# A minibinder interface on the Ada metal-binding domain

The surface that the binder covers on its target, a bacterial Ada DNA repair metal-binding domain-containing protein, runs from a patch of hydrophobic strand residues, across adjoining loops, to one face of a helix. The binder is a helical minibinder of 67 residues.

Target sequence: MSKAWRLVGADGNSYDSDRPGALGGHRRSRIYGRLDCRAALQAIARGGYVKNRVFFLNQTDARAAGYRPCAVCLPQDYARWKMQQDQAAASR

Starting binder sequence: MSEETRDMFFATFSFMYFNYRDKGYSRRQIRRRMLGMLSAKTKGYFRDFWRLIEKYGPEEVYRKYVQ

Modelled complex:
């Protein structure tokens, strides 16, 4: 018997998954990261995620949904994302 | 506000729990690993969460506090 875990998919829409999400995100800032990210846990303690916490199956879905990596807990992924964003802006 | 904060921690802790269980960790191993990564400020919420895990089991805690 599987539980239905509410996740955000690659299209940005919610769906019920038979597996728990491996990553967490913040709906307004559009940042995703590790579930155990110290910055995220501190923000939750301050009430900063109320009604804005979302969960993703993996980085692929989070990135497709328009979220960027957290610079604190995923610094290498963030650096790569930032470089890609800077190149895209320069080409416009 | 504090009830909403508790619920958000419980949701995050539940997802962490099931991710570790999927990796094959025992309930005892999960508790030890999660406690080791939490700050003193969040450990109180985790202890409340763990009391519920022991009383009701992880599936029921998820159903009651996360859904």

Binder helix 1 lies along this surface, meeting target W5 and F55 in the strands, P20, G21 and L35 in the loops, and L41, I44 and A45 in the helix. All structures here are computed models, and all binding effects are predicted from them rather than measured. Each variant is made from, and compared with, the best design so far, called the reference.

## The target's R19–G21 loop and its surroundings

N19W replaces a helix 1 asparagine that hydrogen-bonds to the backbone of target G21. The variant shows a loss in predicted affinity. The tryptophan rests against target A22 but makes no such bond, suggesting that added bulk is a poor substitute for a well-placed amide.

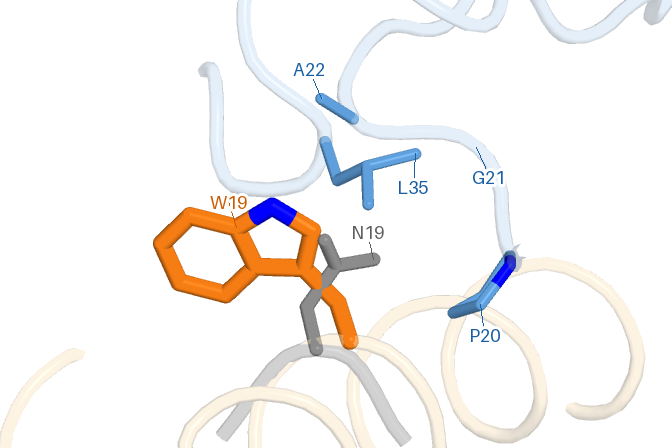
N19W beside target P20, G21, A22 and L35, with the old side chain in gray, the new one in orange and target residues in blue. Each close-up shows one of several predicted models, with close polar atoms joined by dashes; the description keeps to bonds found in a majority of the models.

D22P alters the helix 1 aspartate that forms a salt bridge with target R19. This variant is dropped, as it is predicted to bind worse. Proline finds no lasting contact, and binder Y62 loses its hydrogen bond to target A4. Lacking a backbone NH, proline may distort the helix and shift the binder's seating.

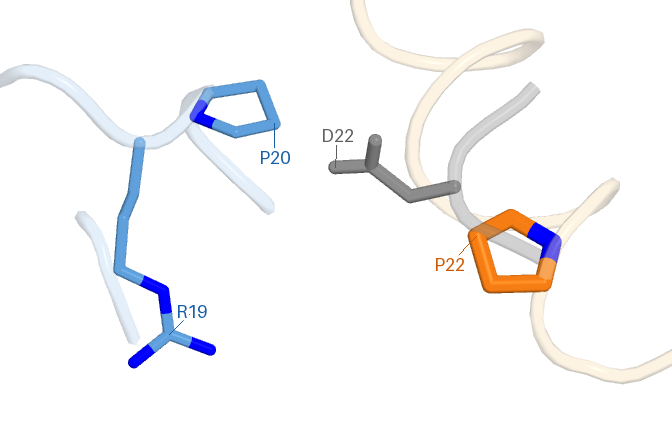
D22P with target R19 and P20.

N19A/Y62F changes two residues that hydrogen-bond to the target backbone, N19 at G21 and, from helix 4, Y62 at A4. The prediction marks the pair as affinity-reducing. Alanine only grazes the loop, while phenylalanine still lies against target A4 and W5. Both bonds disappear, and either loss could be responsible.

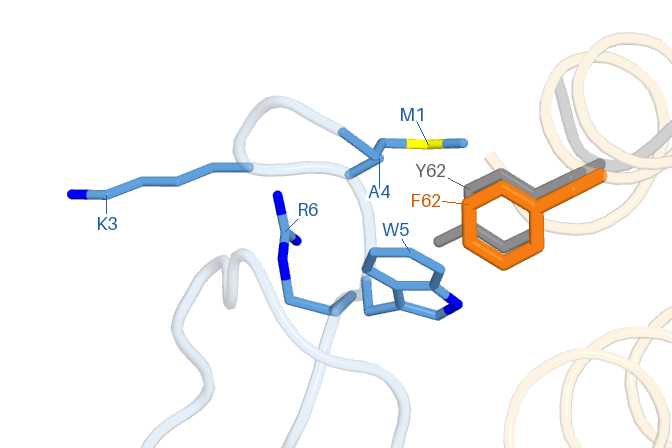
Y62F with target K3, A4, W5 and R6.

F15D/M16L acts on the middle of helix 1, where F15 sits among target W5, L7, P20, G21, L35 and F55, and M16 touches target L35 and D36. If tested, it is expected to fall far behind the reference. The binder can no longer be placed reliably. Burying a carboxylate in a hydrophobic pocket is the likely cause, although M16L may contribute.

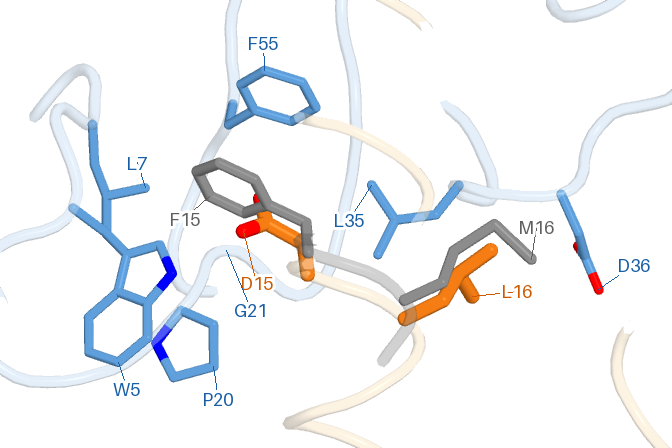
F15D/M16L with target W5, P20, L35, D36 and F55.

D22E lengthens the acidic side chain paired with target R19. Predicted affinity is about unchanged, and the starting design remains the reference. Glutamate keeps the salt bridge and also reaches target P20, so the site appears to accept the extra length without rewarding it.

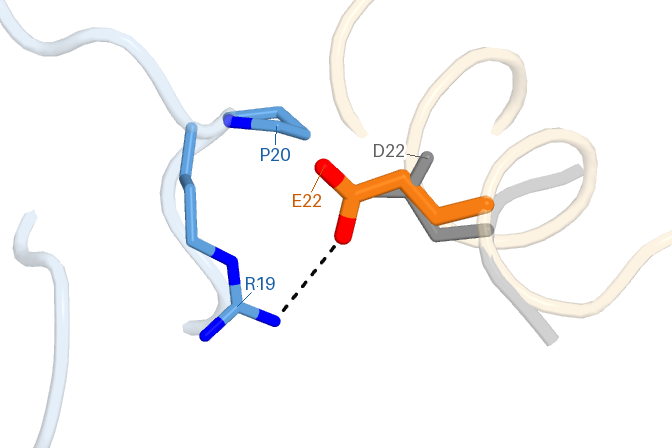
D22E with target R19 and P20.

## The target helix and the W5–F55 pocket

F9L shrinks a helix 1 residue lying against target L41, I44 and A45. The variant is predicted to bind better and is kept as the reference. Leucine retains I44 and A45, while farther away binder F18 reaches target K3 and binder E59 forms a salt bridge with it. The smaller side chain may let the binder settle more favorably, even though binder R21 also nears that positive lysine.

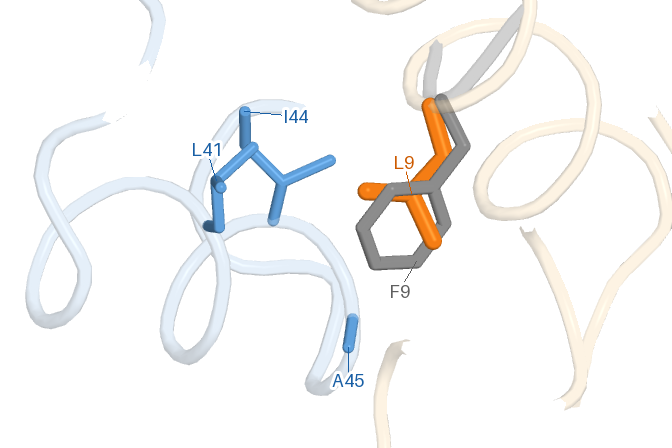
F9L with target L41, I44 and A45.

F15L/F18Q removes two rings from helix 1: F15, now touching target W5, P20, L35 and F55, and F18, touching target K3 and W5. The combination is computed to be affinity-reducing. Leucine keeps the same partners, and glutamine meets target W5 and P20. Flat rings may fit around W5 more closely, but the two effects cannot be separated.

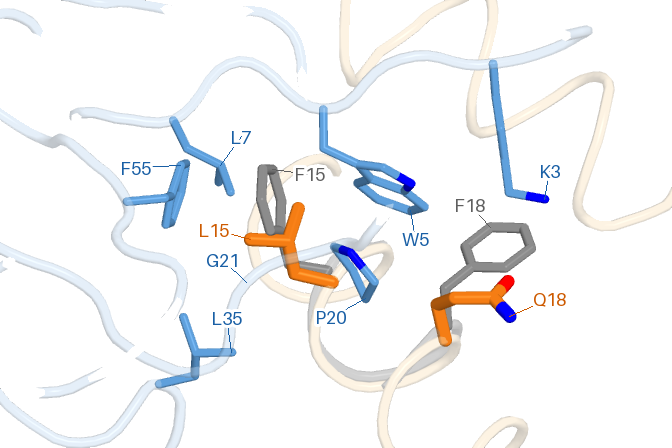
F15L/F18Q with target K3, W5, P20, L35 and F55.

E4A/D22L removes acids from opposite ends of helix 1, where E4 touches target V50 and D22, in this reference, merely brushes target P20. In a test, its predicted place is level with the reference, and it is not retained. Alanine still meets V50 and leucine rests on P20, so neither charge seems essential here.

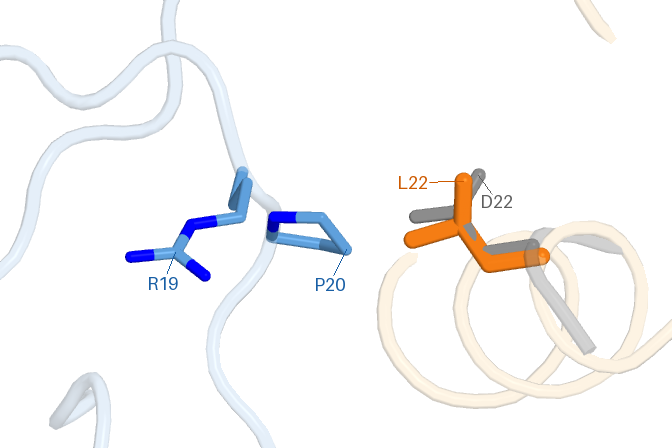
D22L with target R19 and P20.

F15E/N19L replaces both the ring in the target's W5–F55 pocket and the amide bonded to target G21. The result is a large loss in predicted affinity. No dependable binding arrangement emerges. As with F15D, an acid probably resists burial in the pocket, and leucine's inability to form a side-chain hydrogen bond may add to the cost.

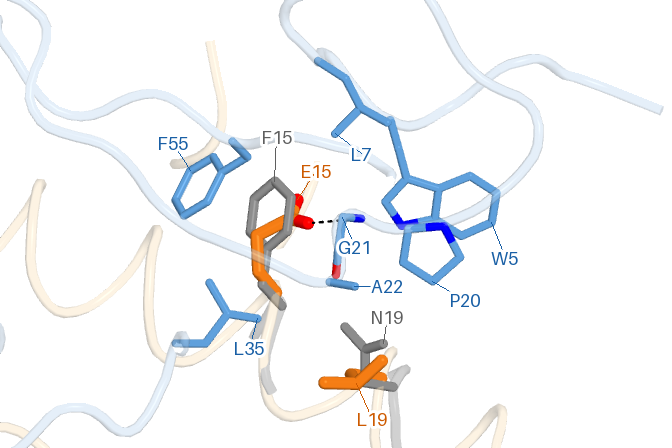
F15E/N19L with target W5, P20, G21, L35 and F55.

F15H/Y62K exchanges the same pocket ring along with the helix 4 tyrosine, which touches target K3 and W5 and bonds to the backbone of target A4. This variant is kept: it is predicted to bind better and becomes the reference. Histidine lies against target W5, L35 and F55 and adds a hydrogen bond to the G21 backbone, while lysine stays on W5. A compact polar ring plausibly suits a hydrophobic pocket edged by exposed backbone, though the gain belongs to the pair.

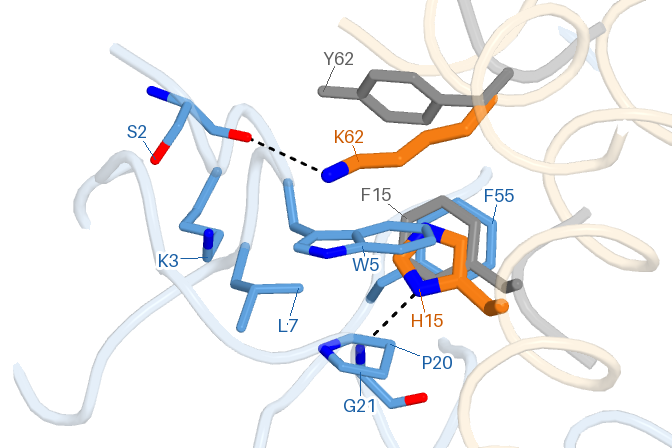
F15H/Y62K with target K3, W5, G21 and F55.

## Along the binding face of helix 1

L9Q/F18M changes the leucine on target I44 and A45 and the phenylalanine on target W5 and P20. The modelled effect is affinity-reducing. Glutamine bonds to the backbone of target L41 and keeps I44 but leaves A45, while methionine keeps both of the ring's partners. The new bond may not repay the burial of an amide, or the flexible methionine may fit less snugly.

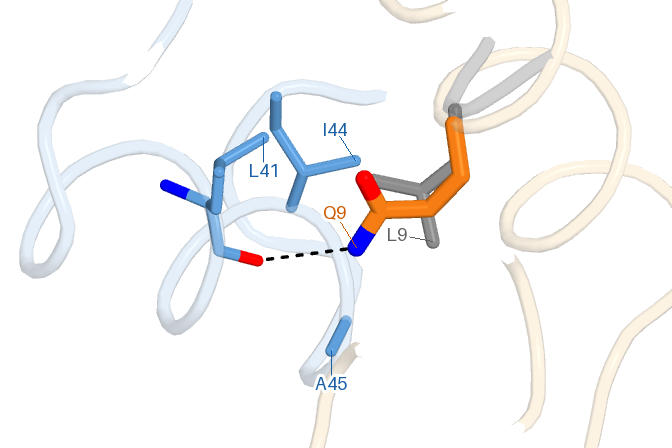
L9Q with target L41, I44 and A45.

T12I/N19T alters a threonine touching target L35 and F55 and the asparagine that touches target P20 and bonds to G21. If tested, it is expected to trail the reference. Isoleucine trades L35 for target L41, binder H15 also loses L35, and the new threonine scarcely reaches the loop. The missing G21 bond is a plausible cause, consistent with the other replacements of N19.

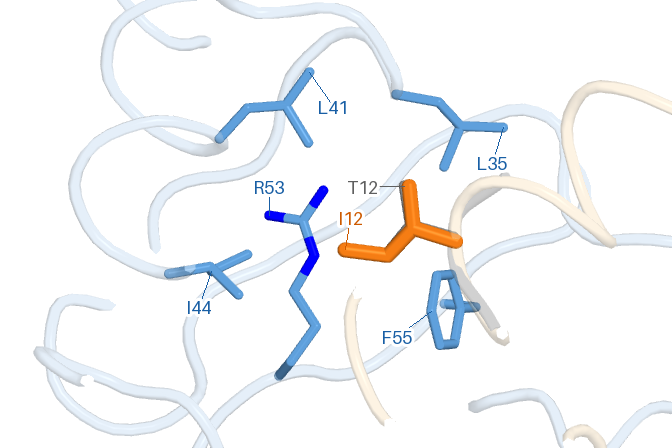
T12I with target L35, L41, I44, R53 and F55.

H15L/M37Y replaces the pocket histidine, bonded to target G21, and a helix 2 methionine resting on target D36. The variant suffers a large loss in predicted affinity. Leucine contacts target W5, P20, L35 and F55 without the bond, and tyrosine hardly meets D36. Both leucine variants at position 15 fare poorly, which hints at a preference for a ring, although each carries a second mutation.

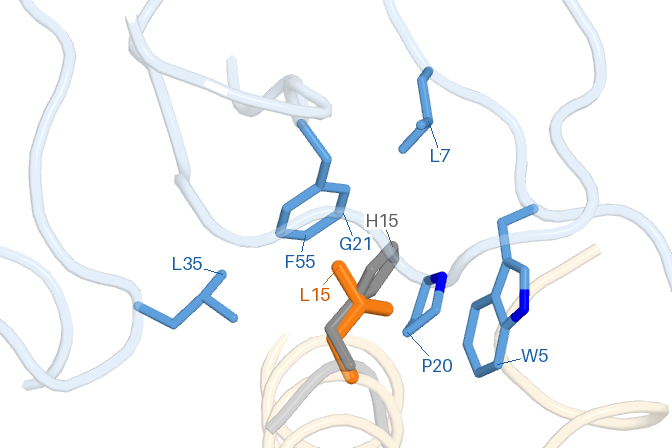
H15L with target W5, P20, G21, L35 and F55.

S14I enlarges a helix 1 serine that touches target W5. The variant brings neither gain nor loss in predicted binding and is set aside. Isoleucine only skims W5. Binder H15 loses its bond to target G21 while binder T12 gains one to target R53, so the rearrangements may offset each other.

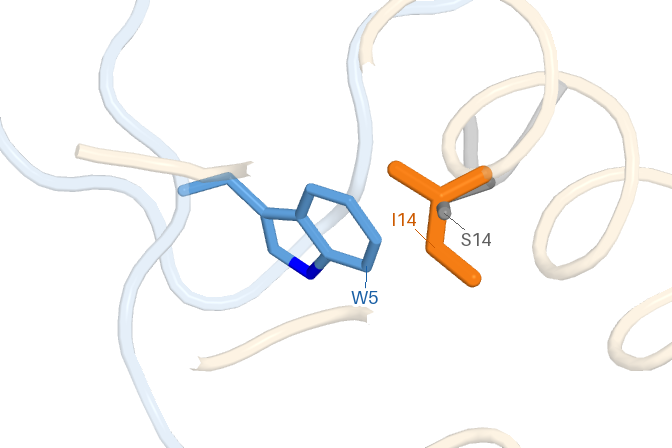
S14I with target W5.

## The rim of the interface and the central pocket

M1Q/T5V changes the binder's first residue, which has no stable target partner, and a helix 1 threonine on target A45. The prediction classes the pair as affinity-enhancing, making it the reference. Glutamine stays free and valine stays on A45, so the contacts do not explain the gain. Replacing a hydroxyl with a methyl may suit that nonpolar neighbor.

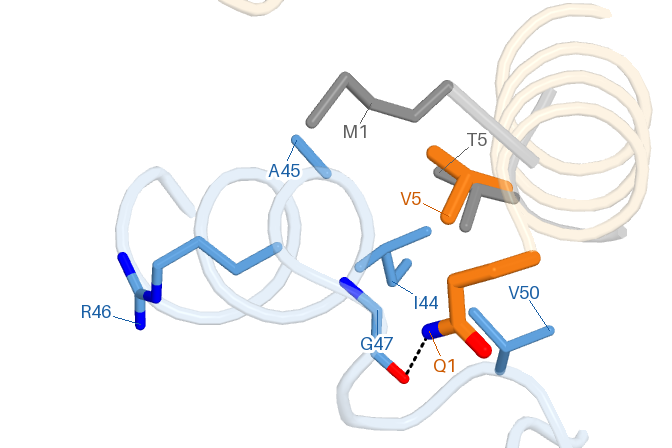
M1Q/T5V with target I44, A45, R46 and V50.

H15Y enlarges the ring that lies against target W5, L35 and F55 and bonds to G21. Put to a test, it is expected to finish behind the reference. Tyrosine occupies the pocket but bonds to the backbone of target R6 instead, and binder S14, N19 and K62 lose contact with target W5, P20 and A4, respectively. The longer side chain may push its neighbors out of place.

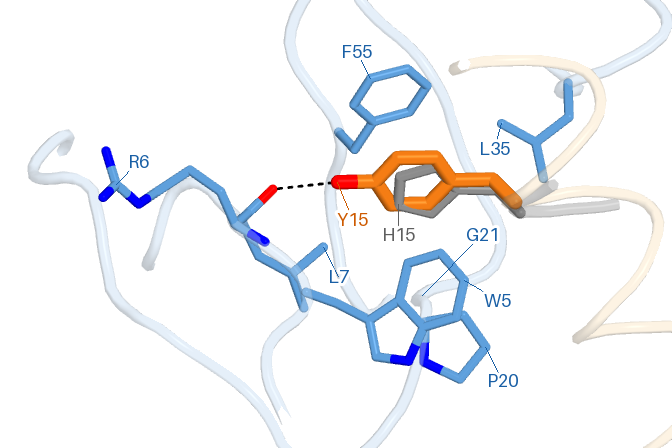
H15Y with target W5, R6, G21, L35 and F55.

L38I alters a binder loop residue in glancing contact with target R38 and L41. Predicted affinity is on a par with the reference, which stays unchanged. Isoleucine likewise only brushes L41, and binder L9 loses target A45. The position is probably too peripheral for so conservative a mutation to matter.

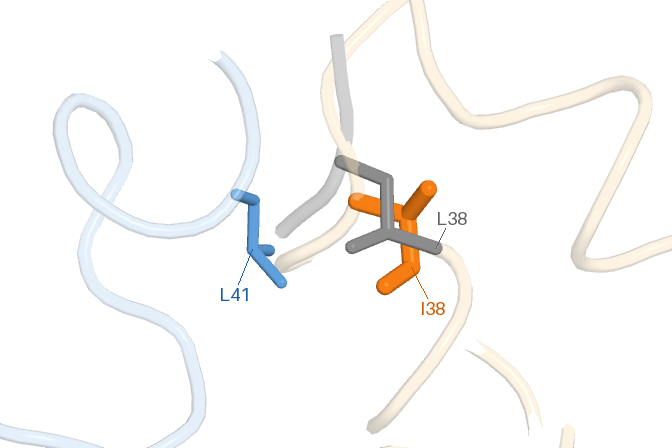
L38I with target L41.

## The interface as a whole

The best design carries M1Q/T5V/F9L/F15H/Y62K. It is predicted to bind far better than the starting design, and its interface is modelled with confidence.

Final binder sequence: QSEEVRDMLFATFSHMYFNYRDKGYSRRQIRRRMLGMLSAKTKGYFRDFWRLIEKYGPEEVKRKYVQ

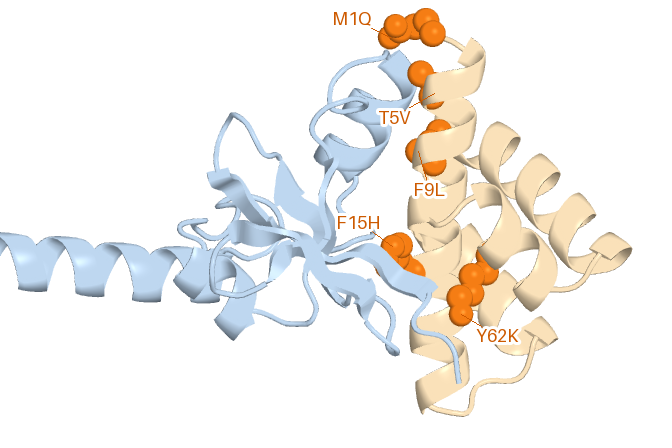
The final complex, with the target in pale blue, the binder in pale orange and side chains that differ from the start as orange spheres.

The predictions favor an interface carried by binder helix 1 and centered on position 15, in the pocket of target W5, L35 and F55. A compact ring suits this site: histidine, introduced together with K62, does best, and phenylalanine also serves. Nearby, they favor asparagine at binder position 19 for its bond to the target G21 backbone and, less certainly, phenylalanine at 18 against target W5.

Against target I44 and A45, the preference is for modest hydrophobic side chains, with leucine at binder position 9 and possibly valine at 5. Binder M8, T12 and M16 complete the face, whereas positions 4, 14, 22 and 38 tolerate some change.

The predictions argue against tyrosine at binder position 15, tryptophan at 19 and proline at 22. On the evidence of paired mutations, they also disfavor the other replacements tried for N19, leucine at 15 and, above all, an acid in the central pocket.